Interviewer: The target is a DUF1877 family protein from Moraxella: MINFDFYISHEKVGGLNFQICYSISGEIVYENSLVINEDLFSLIEDDFSLCYDCNTKKHEYYHWGINFHDGKDAIDIEKRLYYRLDKLKKNLVKDLDYHWLDNDCVNYLEINKKNFENFIIYVINFINNNQIKGRDGLYVIGI

The starting minibinder is: MNVVVVEYEYIDRNGNKQIAKLIADLDTKKVFLEVPDKKLVQPETAKQFTKALKKIAKELGFSISNDPIRDV

Co-folded model of the target and the binder:
Amino acid sequence: MINFDFYISHEKVGGLNFQICYSISGEIVYENSLVINEDLFSLIEDDFSLCYDCNTKKHEYYHWGINFHDGKDAIDIEKRLYYRLDKLKKNLVKDLDYHWLDNDCVNYLEINKKNFENFIIYVINFINNNQIKGRDGLYVIGI
Amino acid sequence: MNVVVVEYEYIDRNGNKQIAKLIADLDTKKVFLEVPDKKLVQPETAKQFTKALKKIAKELGFSISNDPIRDV
């Protein structure tokens, strides 16, 4: 059962959480960061994992590590999230490519589809704010 | 007292065979994974091992460490 409780933190959070932080001058800023449990993040993880990491100079993704996305990559992530949101609105969850989810979880997501949509919308808005006060990108801190 | 619950073989990003260890800390009743170099673990492997960690935590009635994935 997926927990749709995500929250803003002002400090580093451990455990099985992903944490999306703004970058200022290439540094991770934990103030006003978005904390998302790993089960929930897994539903949108591909929208992040397909983007360029400027630190590695490759399209590599670290589930267990730190990922950096510059402003150009953040725009691409935002576009992918909008596409996912549109697909979710227009289709049954069972017809989306969540092949690793069992039937009970698929049914749960269908019942809670609005919560899932609201989560995606929140993440989109969070990413869109990356240009405030000299922010130069996003860090996605994995588990 | 740390106990190795299970070991997992995998192929890292460099093509080398490695072993990850799922460890239960009997004193704190927490579980975690030890890996040689977690940056070299491919995303799909990391997702599979994280799933295994959750499963074994549930089976043991243990919680997951706040530092759940550790380099050795």

The structures and the effects of every swap are computed predictions, not measurements.

How do the binder swaps R13M, A46Q and I69S fare?

Designer: The design ranks far worse. Originally, binder Arg13 forms a salt bridge with target Glu60, while binder Ala46 and Ile69 touch target Trp64. The variant cannot be placed reliably, so its contacts offer no explanation.

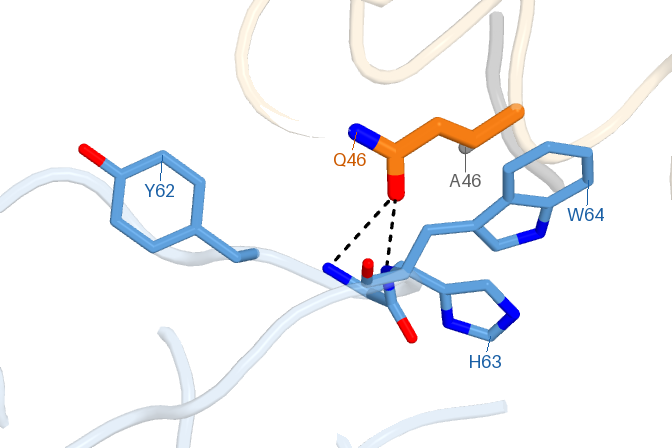
A46Q near target Tyr62, His63 and Trp64, with the old side chain gray, the new orange and target residues blue. Here and below, any dashes link polar atoms that lie close in one sampled model; the text follows the consensus of the predictions, so the two can differ.

Interviewer: What about I64L?

Designer: It ranks far lower than the start. Both side chains touch target Leu16 from a binder loop, so the contacts don't explain the drop.

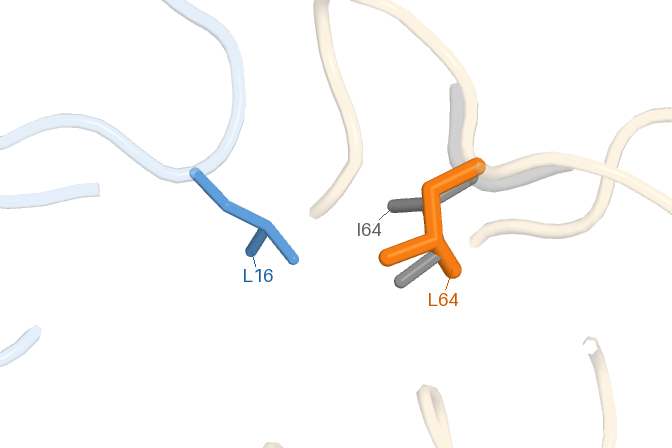
I64L beside target Leu16.

Interviewer: And T50N, in the first helix?

Designer: It is disfavored. Binder Thr50 hydrogen-bonds to target Trp64. Asparagine adds bonds to target Glu38 and His63 but loses contact with Leu16 and Ile143, suggesting that threonine's methyl group matters.

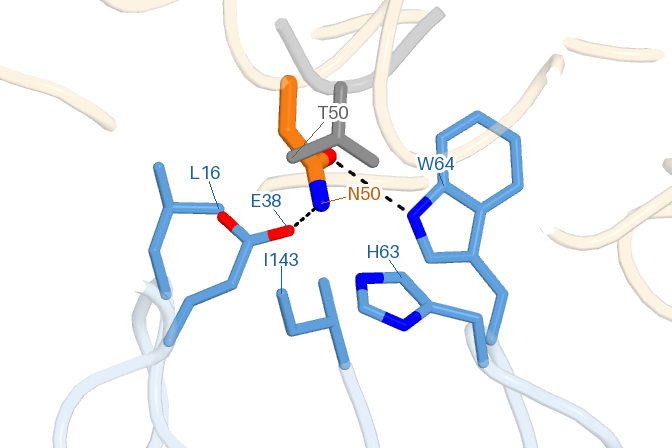
T50N among target Leu16, Glu38, His63, Trp64 and Ile143.

Interviewer: What do K38N, A46K and K51R do?

Designer: The model finds binding far less likely. Binder Lys38 and Ala46 originally touch target Trp64, while binder Lys51 has no steady partner. Lysine may crowd alanine's site, but the new placement is uncertain.

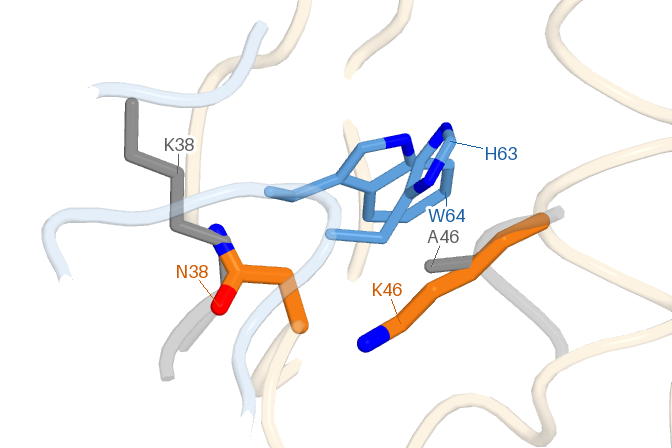
A46K and K38N near target His63 and Trp64.

Interviewer: Next, K38R, I64V and N66Q?

Designer: They rank about the same, so the start remains the running best. Arginine keeps the contact with target Trp64, and valine with Leu16. Glutamine loses some contact but retains the backbone-to-backbone hydrogen bond with target Gly15, which involves no side chain.

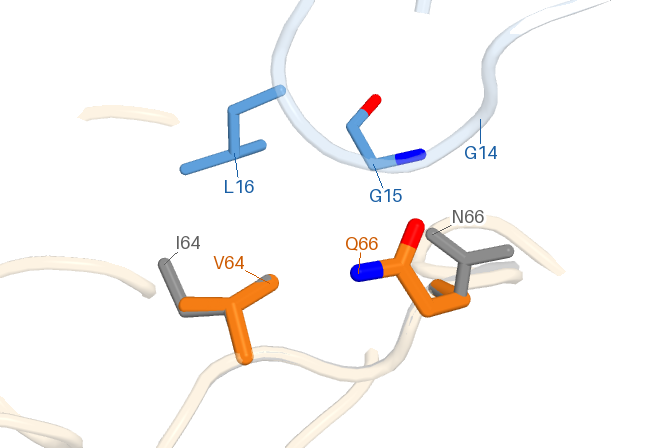
N66Q and I64V beside target Gly14, Gly15 and Leu16.

Interviewer: How about R13W, L33Y and K47S?

Designer: This is expected to be a weaker binder. Salt bridges from binder Arg13 and Lys47 to target Glu60 and Glu45 disappear, and the new tryptophan meets target His59. Unlike leucine, binder Tyr33 makes no steady contact with target Trp64. Any of these could contribute.

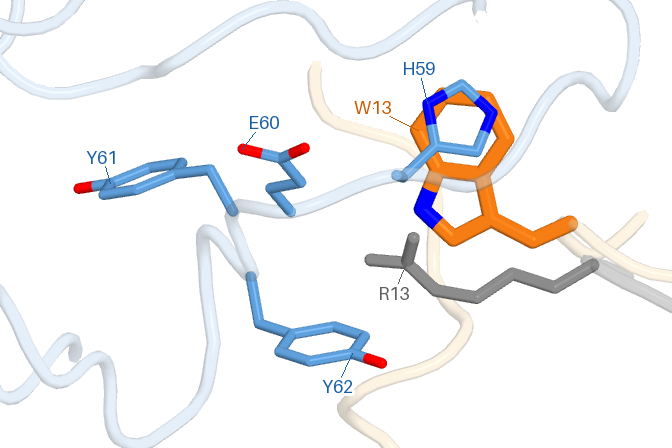
R13W near target His59, Glu60, Tyr61 and Tyr62.

Interviewer: And P43Y, in the first helix?

Designer: It ranks better and becomes the running best. Proline touches only target Tyr61. Tyrosine also reaches target Glu45, Ser49 and His63 and hydrogen-bonds to Asp46, so a broad ring with a polar tip seems to suit this partly polar patch. Binder Lys47 shifts its salt bridge from target Glu45 to Asp46.

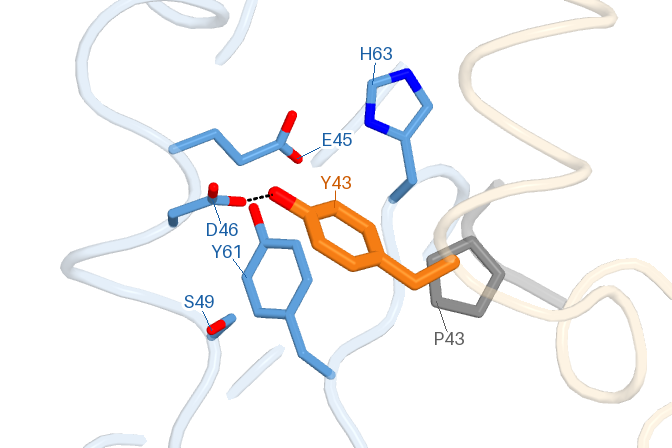
P43Y among target Glu45, Asp46, Ser49, Tyr61 and His63.

Interviewer: What happens on adding L33K and P68S?

Designer: The calculation strongly disfavors them. Binder Leu33, on the third strand, rests against target Trp64, and binder Pro68 against target Gly15 and Leu16. Their polar replacements only graze Trp64 and Leu16, probably sacrificing hydrophobic packing.

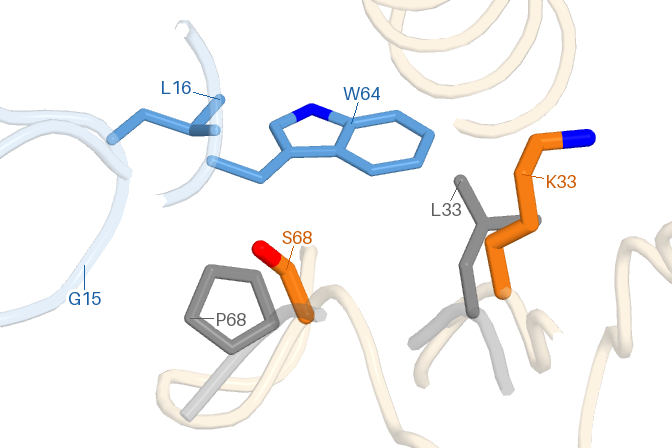
P68S and L33K near target Gly15, Leu16 and Trp64.

Interviewer: And V35F with K47L?

Designer: They rank far worse. Leucine trades the salt bridge to target Asp46 for contact with Trp100. Phenylalanine still meets target Trp64, but binder Leu33 and Lys38 no longer do, perhaps displaced by the larger ring.

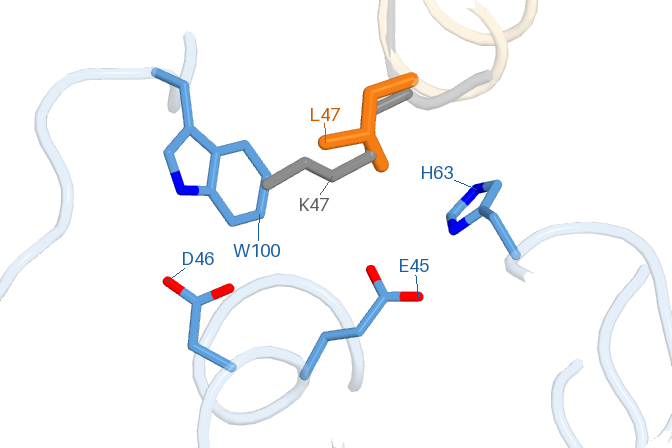
K47L near target Glu45, Asp46, His63 and Trp100.

Interviewer: What about A46V and P68M?

Designer: Binding is far less likely, by the model. The swaps alter residues lying against target His63 and Trp64, and Gly15 and Leu16, respectively. No trustworthy arrangement emerges, leaving the cause unclear.

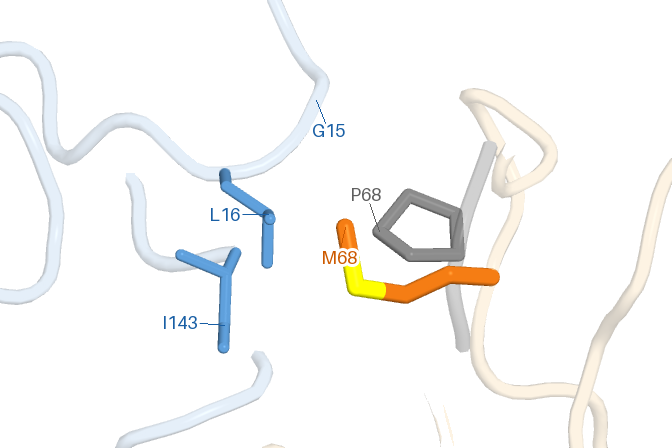
P68M near target Gly15, Leu16 and Ile143.

Interviewer: How does the trial with F49Y, T50S and I64Q go?

Designer: It ranks lower. Tyrosine keeps the contact with target Trp64, and glutamine with Leu16, though both add polarity against hydrophobic partners. Serine hydrogen-bonds to target Glu38 and Trp64 but, like asparagine earlier, loses Ile143. Their effects cannot be separated.

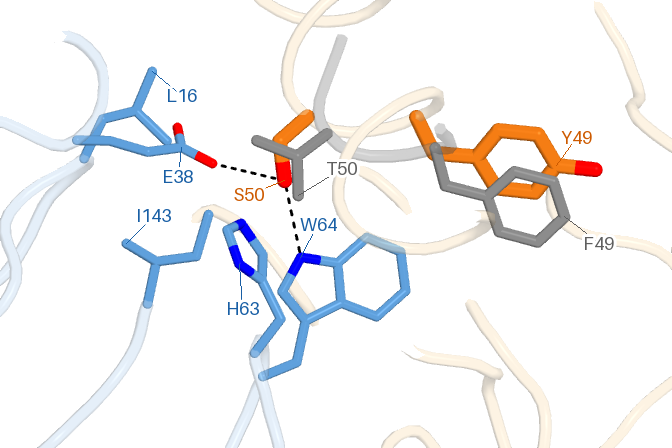
T50S and F49Y near target Glu38, His63, Trp64 and Ile143.

Interviewer: And R13F alone?

Designer: A weaker binder is expected. Phenylalanine still touches target Glu60 but loses arginine's salt bridge there, its hydrogen bond to the Tyr61 backbone and its contact with Tyr62. This loop position apparently benefits from a long, positive hydrogen-bond donor.

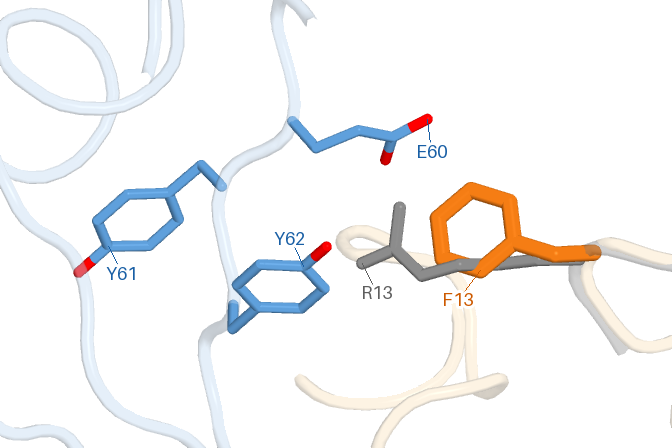
R13F beside target Glu60, Tyr61 and Tyr62.

Interviewer: What of V41I, Y43E and A46V?

Designer: They rank far lower. Isoleucine and valine maintain contact with target Trp64, but glutamate replaces tyrosine's broad packing with a hydrogen bond to the target His63 backbone. Its charge may also repel target Glu45 and Asp46, though the other swaps could share the blame.

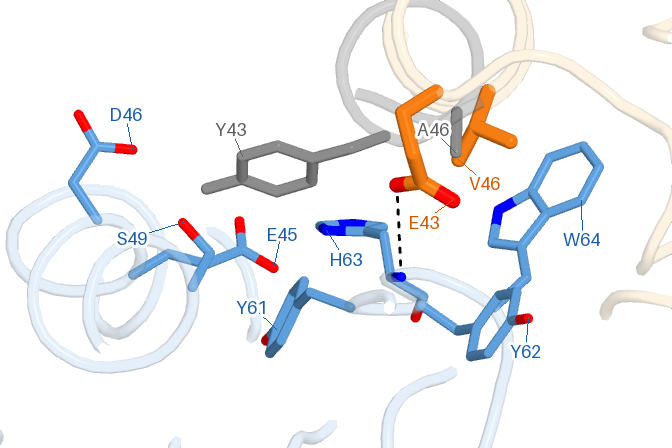
Y43E and A46V near target Glu45, Asp46, His63 and Trp64.

Interviewer: Next, R13G and I69S?

Designer: The pair is disfavored. Glycine gives up arginine's contacts. Serine, on the fourth strand, still touches target Trp64 but exchanges packing against Ile143 for a hydrogen bond to its backbone.

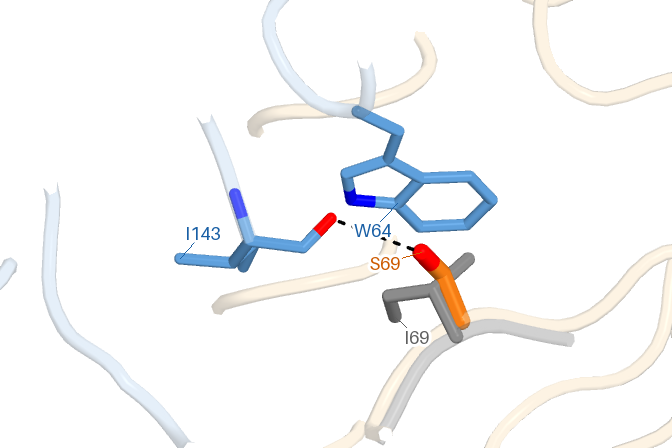
I69S beside target Trp64 and Ile143.

Interviewer: How about L33T and K38L?

Designer: They rank worse. Binder Leu38 preserves lysine's contact with target Trp64, while binder Thr33 scarcely reaches that ring, possibly because it is shorter than leucine.

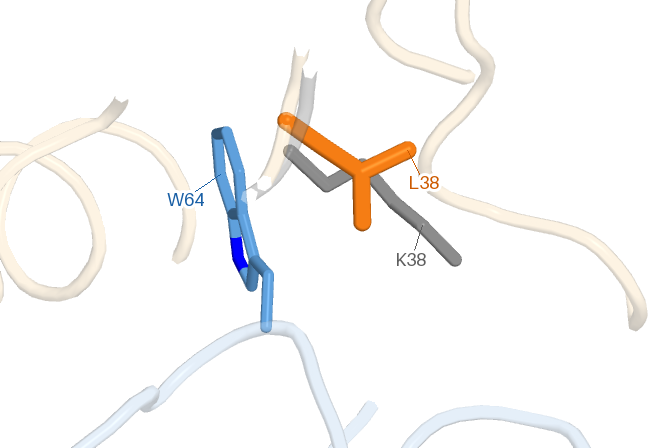
K38L beside target Trp64.

Interviewer: And L33F with K39I?

Designer: They rank higher, and both join the running best. Phenylalanine keeps the contact with target Trp64, and isoleucine with Tyr62, although lysine's salt bridge to target Asp53 goes. Better hydrophobic packing against these rings is plausible, but neither swap is tested alone.

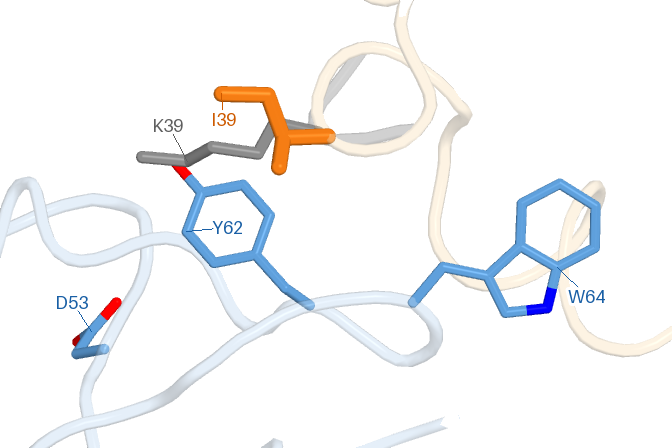
K39I near target Asp53, Tyr62 and Trp64.

Interviewer: What do S63P, I64V and N66Y do?

Designer: The model finds binding more likely, and all are carried forward. Binder position 63 still has no steady partner, and valine keeps touching target Leu16. Tyrosine retains the main-chain bond to target Gly15, adds hydrogen bonds to the Lys12 and Gly14 backbones, and lies against Val13. That wider grip may help, though its effect is not isolated.

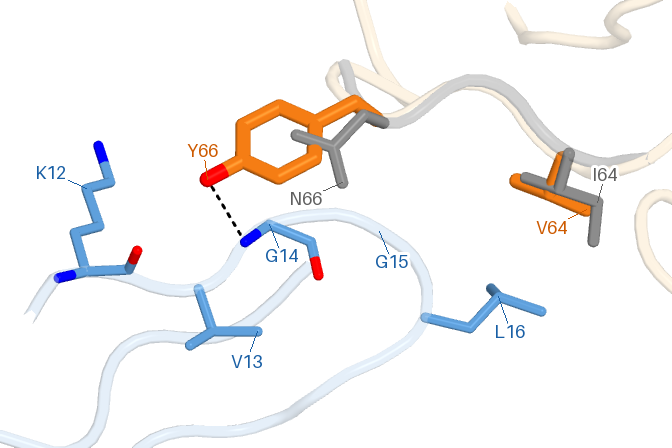
N66Y and I64V along target Lys12 through Leu16.

Interviewer: And A46N?

Designer: It ranks far worse. Asparagine touches target His63 and Trp64 as alanine does, but binder Lys38 loses target Trp64, and binder Lys47 its salt bridge to target Asp46. Extra bulk here probably disturbs the surrounding fit.

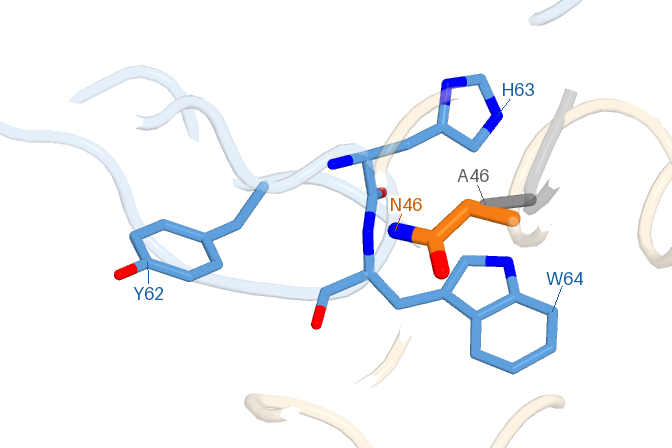
A46N beside target Tyr62, His63 and Trp64.

Interviewer: Which design is best overall?

Designer: The one carrying L33F, K39I, P43Y, S63P, I64V and N66Y. It ranks far better than the start, with a confidently predicted interface: MNVVVVEYEYIDRNGNKQIAKLIADLDTKKVFFEVPDKILVQYETAKQFTKALKKIAKELGFPVSYDPIRDV

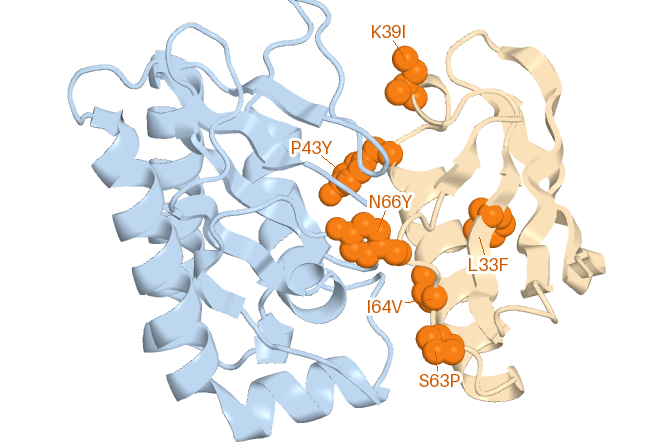
The final complex, with the target pale blue, the binder pale orange and changed side chains as orange spheres.

Interviewer: What does this target want from a binder?

Designer: The predictions favor a largely hydrophobic cradle for target Trp64, formed by binder Phe33, Val35, Lys38, Val41, Ala46, Phe49 and Ile69, with binder Ile39 against target Tyr62. They favor tyrosine at binder position 43 and, less certainly, 66, combining packing with hydrogen bonds, as binder Thr50 does. Positive binder residues Arg13, Lys47 and Lys54 meet acidic target residues: Glu60, Asp46, and Glu38 with Asp39, respectively.

The predictions argue against removing binder Arg13, putting polar side chains at 33, or using leucine at 64. Binder position 46 is best kept small: every design enlarging that alanine ranks far worse, although only asparagine is tested alone.